Engineer: The target is a putative quinol monooxygenase from Vibrio.

Target sequence: MSEKTLTCVAVFAAREGKAQQLKEILDNLVIHTRKEPGCLSYEVFTSTENNQRFLVNELYKSKADFEYHSNTPYLKALQRELPKLAEEADIRTY

Starting nanobody: QVQLVESGGGLVQAEGSLRLSCLVSGDVDSTASMGWYRQAPGKQREFVARIYINDFTFYADSVRGRFTISKDNSKKTLYLQMGSLQPEDTAVYYCRLYSSRDYWGQGTQVTVSS

Here is the predicted structure of the unmutated complex.
Amino acid sequence: MSEKTLTCVAVFAAREGKAQQLKEILDNLVIHTRKEPGCLSYEVFTSTENNQRFLVNELYKSKADFEYHSNTPYLKALQRELPKLAEEADIRTY
Amino acid sequence: QVQLVESGGGLVQAEGSLRLSCLVSGDVDSTASMGWYRQAPGKQREFVARIYINDFTFYADSVRGRFTISKDNSKKTLYLQMGSLQPEDTAVYYCRLYSSRDYWGQGTQVTVSS
Repeated sequence: MSEKTLTCVAVFAAREGKAQQLKEILDNLVIHTRKEPGCLSYEVFTSTENNQRFLVNELYKSKADFEYHSNTPYLKALQRELPKLAEEADIRTY
Repeated sequence: QVQLVESGGGLVQAEGSLRLSCLVSGDVDSTASMGWYRQAPGKQREFVARIYINDFTFYADSVRGRFTISKDNSKKTLYLQMGSLQPEDTAVYYCRLYSSRDYWGQGTQVTVSS
């Protein structure tokens, strides 16, 4: 059983005219996610080159804690809205 | 290491269907998601569909409603069910695993004749 932390980096590109809406949903996700016992950090960045692009840097205590996050109602709610707001997100774990 | 092997491509008439498979082998991060891309001759590779670890699916606008991505974790296999195929769907289809490094398969050819 591995006990190592897990990093997740997600990059979103907002559809034309949707950057503000996407930012608001990501900000709300930050609020909920930081309350998770397994979330060590969760931070949203805006690209200095393109304000339509956001990066979310996430750190969890374990793979199990990332899987918990992946199944929360607030993340699933974001996923249902995501096709309207963004192109496919580039999400990677480390 | 990690290998991705696509299969299921072939020649099919317009309005037909195909099911692509991608067999994953090696030591794979269980948190990685997977997806399909395609590349038509003379064009850049484009996104087709993605499935996340929580089974959420995301489709390119051009295939939504016609293609279905799915996975079988016990068989370590990713699928793409393609329906209502049109000549513009002709391409090499690639499987992708989103891990700390990108892994790509060798591709499988899909040809849709009119």

Analyst: Every structure and binding effect we discuss is computed, not measured.

Engineer: Numbering each chain sequentially, what does Arg96Ala in the binder's CDR3 do?

Analyst: It is predicted to strengthen binding. Arg96 sits near the target's Arg92, whereas alanine makes no lasting contact, so relief of charge repulsion is a plausible reason. The binder's Arg50 also moves its salt bridge from target Glu88 to Asp90, itself approaching Arg92. This mutant becomes the template, the design we build on and compare against.

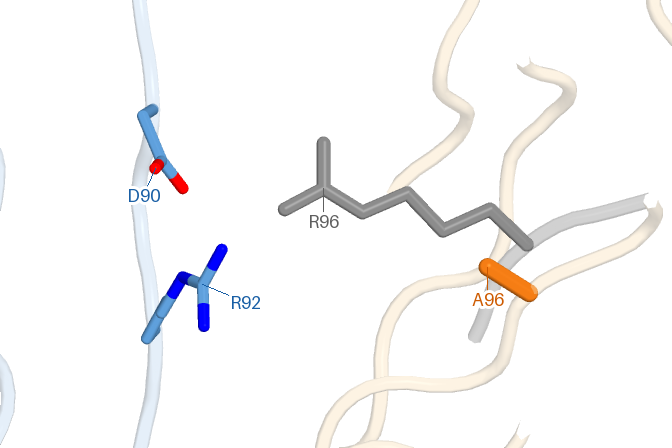
Arg96Ala, with the old side chain gray, the new one orange, and target Asp90 and Arg92 blue. The close-ups each come from a single predicted structure, whose polar contacts are dashed; the discussion ignores those that don't recur across predictions.

Engineer: What about Ile53Pro in CDR2?

Analyst: This mutant is expected to be a much stronger binder, and it becomes the template. Isoleucine lies against target Phe66, Glu67 and Ser70, and proline gives up those contacts. Elsewhere, binder Phe56 reaches target Ile91, while binder Thr31 leaves target Leu6. The contacts hardly explain so large a gain; proline may hold the loop in a favorable shape.

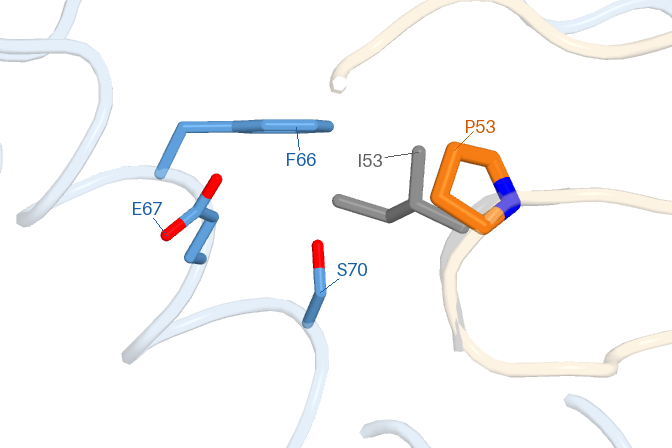
Ile53Pro beside target Phe66, Glu67 and Ser70.

Engineer: And Arg50Asn, also in CDR2?

Analyst: That substitution is predicted to weaken binding greatly. Arginine forms a salt bridge with target Asp90 and a hydrogen bond to the backbone of Ile91. The shorter, neutral asparagine only grazes target Ala89. Those bonds seem to outweigh any repulsion from target Arg92, and the template keeps Arg50.

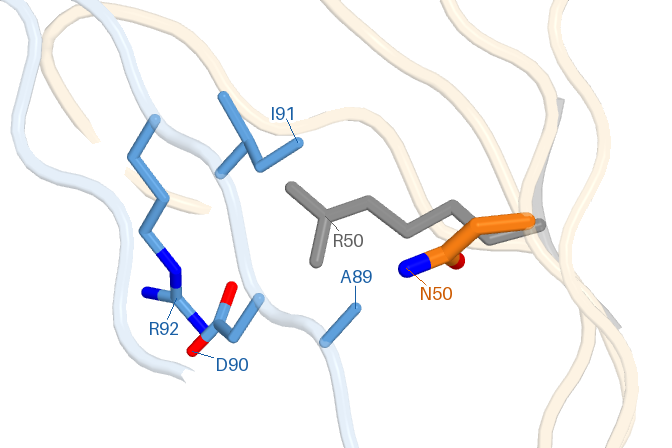
Arg50Asn with target Ala89, Asp90, Ile91 and Arg92.

Engineer: How does Phe58Asp in CDR2 fare with Tyr98His in CDR3?

Analyst: The pair is expected to give a much weaker binder. In the template, Phe58 covers target Leu82 and the strand from Glu87 to Ala89, while Tyr98 rests against target Arg92. The mutant has no reliable modelled placement, so its contacts are unknown. Aspartate beside two glutamates could be repelled, but the blame cannot be assigned to either substitution.

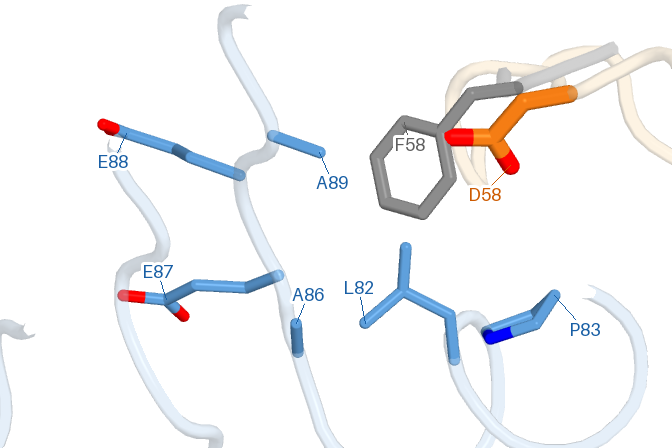
Phe58Asp with target Leu82, Glu87, Glu88 and Ala89.

Engineer: What happens with Ser100Asn and Arg101Pro in CDR3?

Analyst: Together they are predicted to strengthen binding, and both enter the template. Neither old residue has a persistent contact at this stage. Asn100 hydrogen-bonds to the backbone of target Thr93 and leans on Tyr94, while Pro101 stays clear of the target. Binder Phe58 loses target Leu82, and binder Tyr98 eases away from target Arg92. The amide may reach the strand better, and proline may stiffen the loop, but their contributions cannot be separated.

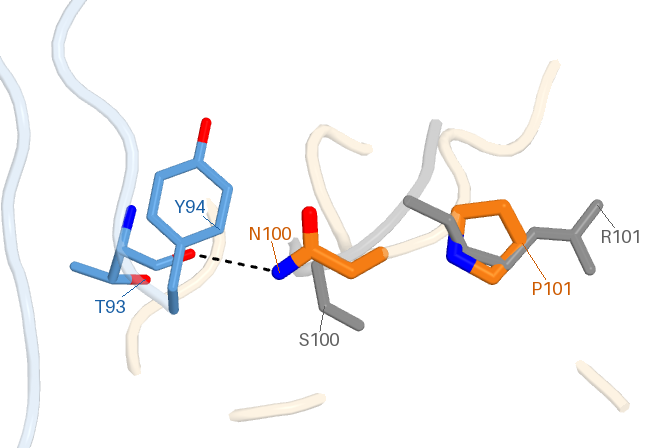
Ser100Asn and Arg101Pro with target Thr93 and Tyr94.

Engineer: What does Thr31Asn do in CDR1?

Analyst: It is predicted to weaken binding sharply. Threonine nestles against target Lys63, Phe66 and Thr93, and hydrogen-bonds to Thr93. No dependable complex emerges with asparagine. It can also form hydrogen bonds, but lacks threonine's methyl group and compact branched shape, which may be what fits here.

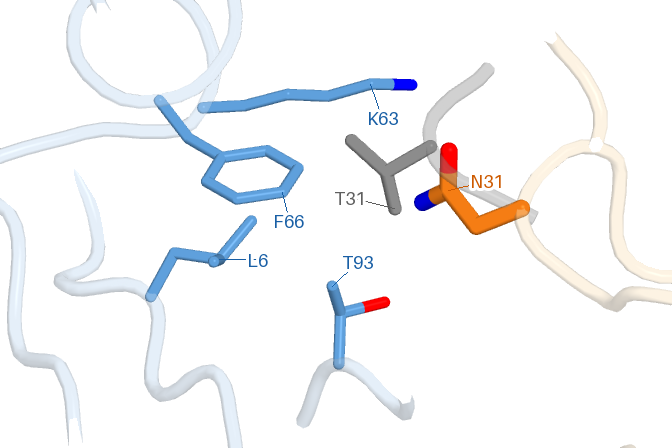
Thr31Asn among target Leu6, Lys63, Phe66 and Thr93.

Engineer: And Asp29Trp with Ser30Arg, in the same loop?

Analyst: A much weaker binder is expected. Asp29 makes a salt bridge with target Lys63, and Ser30 hydrogen-bonds to target Glu67. Where the mutant would sit is uncertain. Tryptophan removes the negative charge, and both replacements are bulky, so either could disturb the fit against this helix, even though arginine could in principle pair with glutamate.

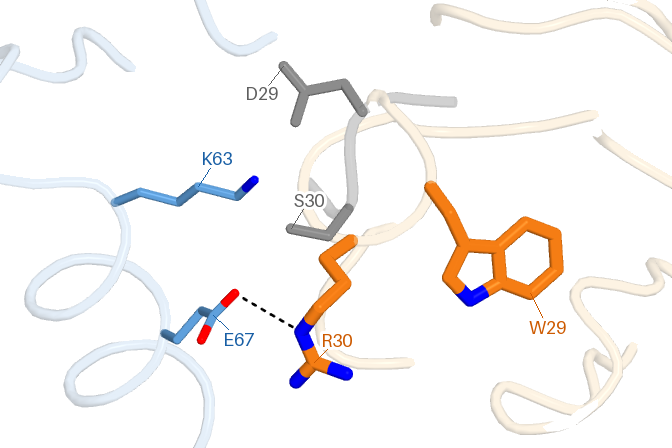
Asp29Trp and Ser30Arg with target Lys63 and Glu67.

Engineer: What about Tyr52Phe in CDR2?

Analyst: This is predicted to weaken binding greatly. Tyrosine both presses against target Ile91 and hydrogen-bonds to its backbone. Phenylalanine keeps the ring but lacks the hydroxyl, which suggests that the hydrogen bond matters, although the mutant's own contacts cannot be read with confidence.

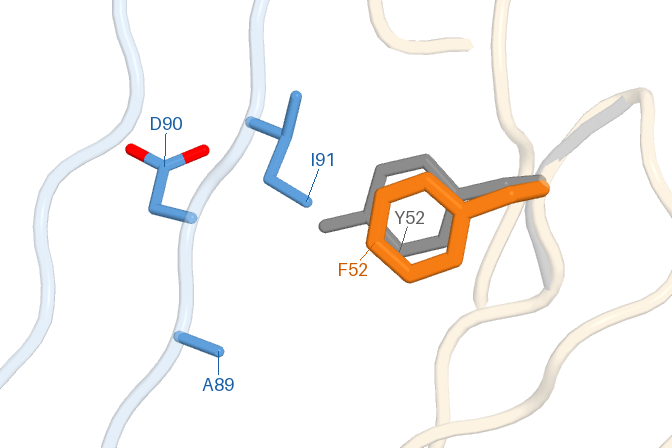
Tyr52Phe laid onto the template's pose, with target Ala89, Asp90 and Ile91.

Engineer: How do Tyr52Met and Phe58Met behave together?

Analyst: That mutant is expected to be a far weaker binder. The template's Tyr52 engages target Ile91, and its Phe58 lies along target Glu87, Glu88 and Ala89. With the methionines, no convincing arrangement appears. They are hydrophobic but offer neither flat rings nor a hydroxyl, and either substitution could be responsible.

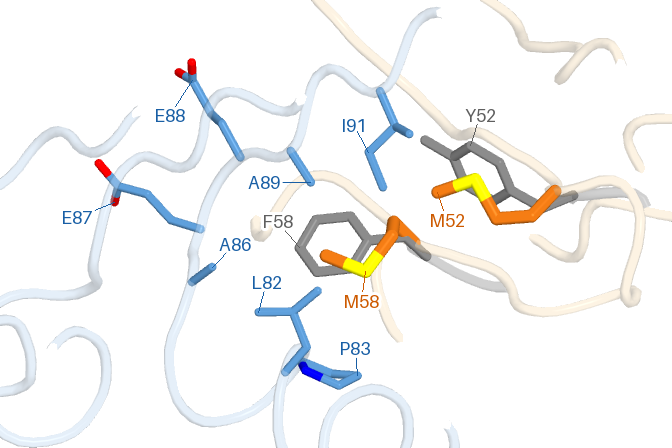
Tyr52Met and Phe58Met with target Glu87, Glu88, Ala89 and Ile91.

Engineer: And Phe56Asn in CDR2?

Analyst: It is predicted to weaken binding by a wide margin. Phe56 spans the target's helix and strand, touching Gln79, Leu82 and Ile91. The mutant cannot be placed reliably, but a small polar amide probably cannot cover that largely hydrophobic patch.

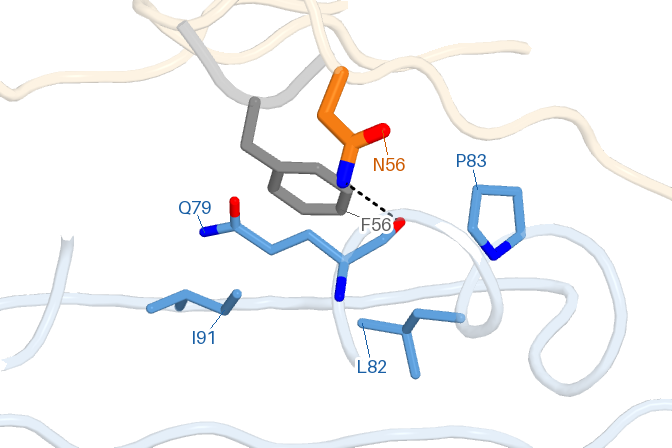
Phe56Asn with target Gln79, Leu82, Pro83 and Ile91.

Engineer: What does Tyr52Pro do?

Analyst: The result is expected to be a much weaker binder. Proline still touches target Ile91 but loses tyrosine's hydrogen bond. Binder Arg50 shifts its backbone partner from target Ile91 to Ala89, and binder Asn54 loses its bonds to target Ser70 and Gln79. A new bond from binder Ser33 to the Ile91 backbone apparently does not compensate. Every replacement so far at position 52 lacks the hydroxyl, consistent with its being important.

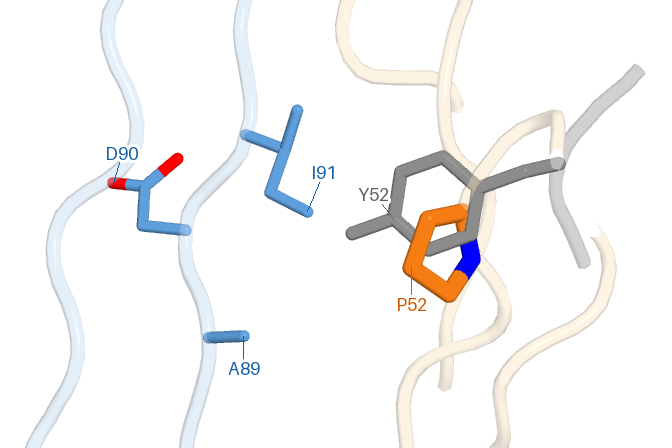
Tyr52Pro beside target Ala89, Asp90 and Ile91.

Engineer: How about Ser99Gln in CDR3?

Analyst: Predicted binding is essentially unchanged. Serine only brushes target Arg92, and glutamine finds no regular partner, so little seems to be lost or gained. The template retains serine.

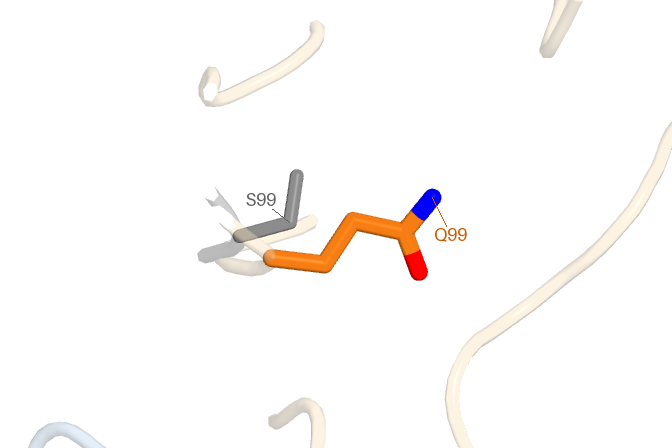
Ser99Gln, with no target residue near enough to be drawn.

Engineer: What if Tyr52Phe and Phe56Asn are combined?

Analyst: The combination is predicted to weaken binding greatly, as each does alone. It removes both the hydroxyl that bonds to target Ile91 and the ring covering target Gln79, Leu82 and Ile91. No trustworthy complex results, and nothing suggests that one substitution rescues the other.

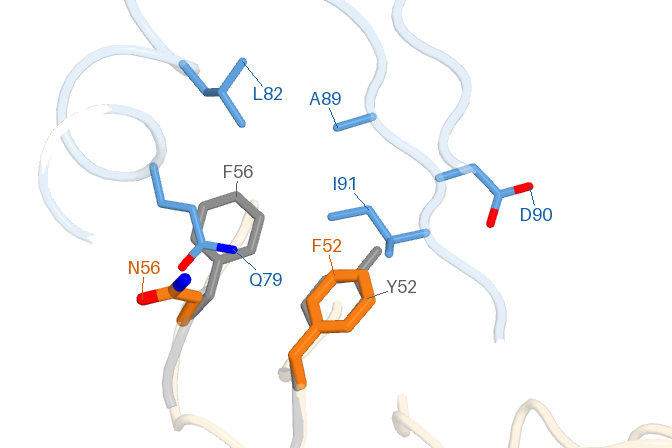
Tyr52Phe and Phe56Asn laid onto the template's pose, with target Gln79, Leu82 and Ile91.

Engineer: And Thr31Trp in CDR1?

Analyst: This mutant is expected to be a far weaker binder. Threonine's site against target Lys63, Phe66 and Thr93 may be too tight for an indole, though the mutant's position is unresolved. Taken with asparagine, this suggests a need for threonine's particular combination of shape and hydroxyl.

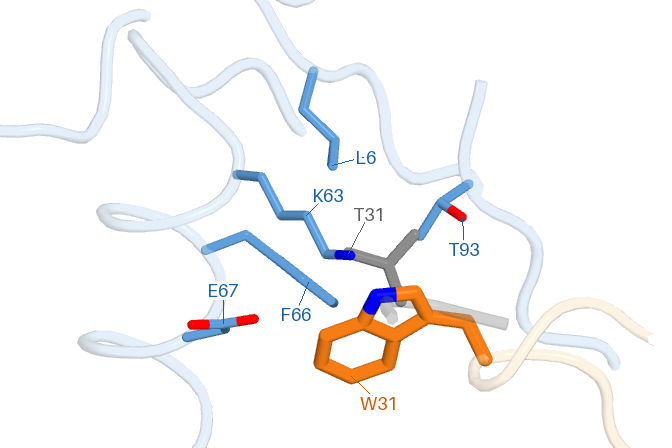
Thr31Trp among target Leu6, Lys63, Phe66, Glu67 and Thr93.

Engineer: What about Phe56Lys in CDR2 with Tyr98Gln in CDR3?

Analyst: They are predicted to weaken binding severely. Phe56 sits against target Gln79, Leu82 and Ile91, whereas Tyr98 now only skims target Arg92. The new contacts are too uncertain to describe. Losing the Phe56 ring is the likelier cause, given Phe56Asn, but Tyr98Gln may contribute.

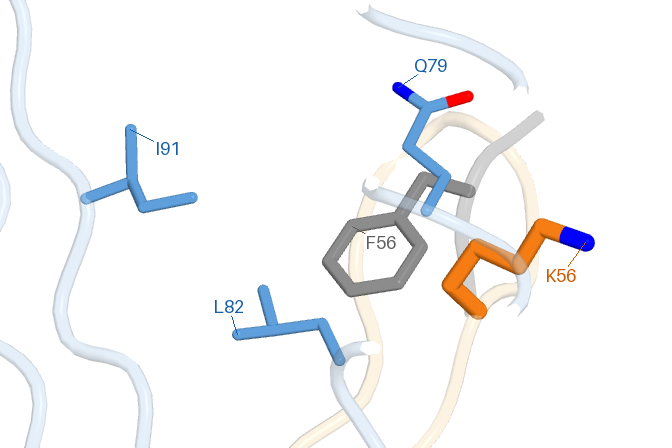
Phe56Lys with target Gln79, Leu82 and Ile91.

Engineer: How does Ser33Lys in CDR1 fare?

Analyst: A much weaker binder is expected. Serine makes only glancing contact with target Ile91, and the mutant has no well-defined placement, so the contacts do not explain the loss. A long, positive side chain might crowd the strand or be repelled by target Arg92.

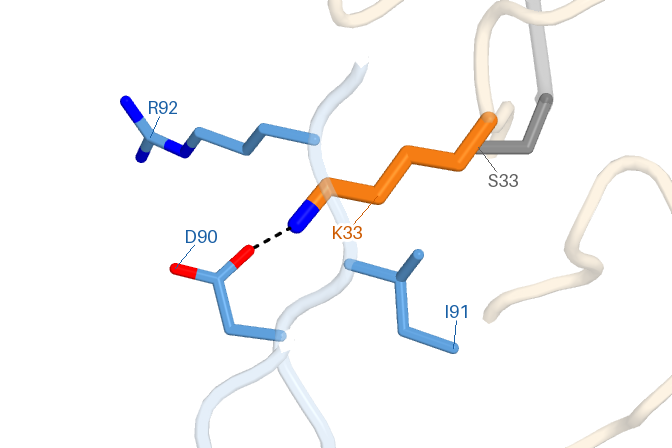
Ser33Lys near target Asp90, Ile91 and Arg92.

Engineer: Which design comes out best overall?

Analyst: The template carrying Arg96Ala, Ile53Pro, Ser100Asn and Arg101Pro. It is expected to be a much stronger binder than the starting nanobody, and its interface is modelled with confidence.

Final sequence: QVQLVESGGGLVQAEGSLRLSCLVSGDVDSTASMGWYRQAPGKQREFVARIYPNDFTFYADSVRGRFTISKDNSKKTLYLQMGSLQPEDTAVYYCALYSNPDYWGQGTQVTVSS

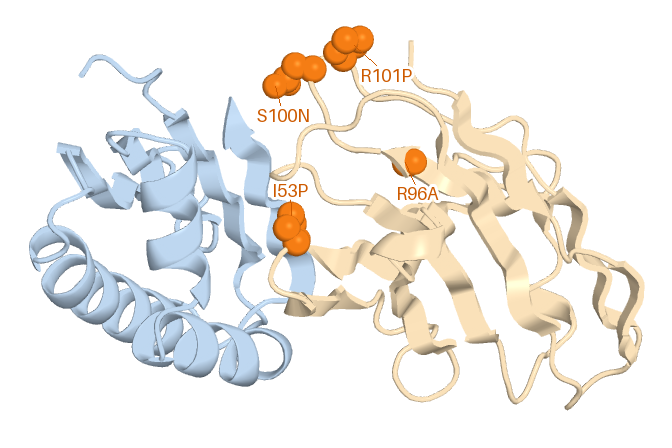
The final complex, with the target pale blue, the binder pale orange and the substituted side chains as orange spheres.

Engineer: So what does this target want from a binder?

Analyst: The predictions favor a binder that follows the target's strand from Glu87 to Tyr94, bonding to its backbone and matching its charges. CDR2 carries much of this, with arginine at 50 for target Asp90 and Ile91, tyrosine with its hydroxyl at 52 for Ile91, and phenylalanine at 56 for the patch between strand and helix. CDR1 contributes a compact threonine at 31 against target Lys63, Phe66 and Thr93.

Paired substitutions also support keeping the binder's Phe58 ring, its small polar Asp29 and Ser30, and Asn100 with Pro101. Binder Asn54 adds hydrogen bonds, and Asp61 and Asp102 pair with target Arg15 and Arg92, though no mutant tests these three.

Proline at 53 and alanine at 96 are favored despite making no lasting contact. The predictions argue against arginine at 96, lysine at 33, larger side chains at 31, and giving up the Arg50 side chain, the Tyr52 hydroxyl or the Phe56 ring.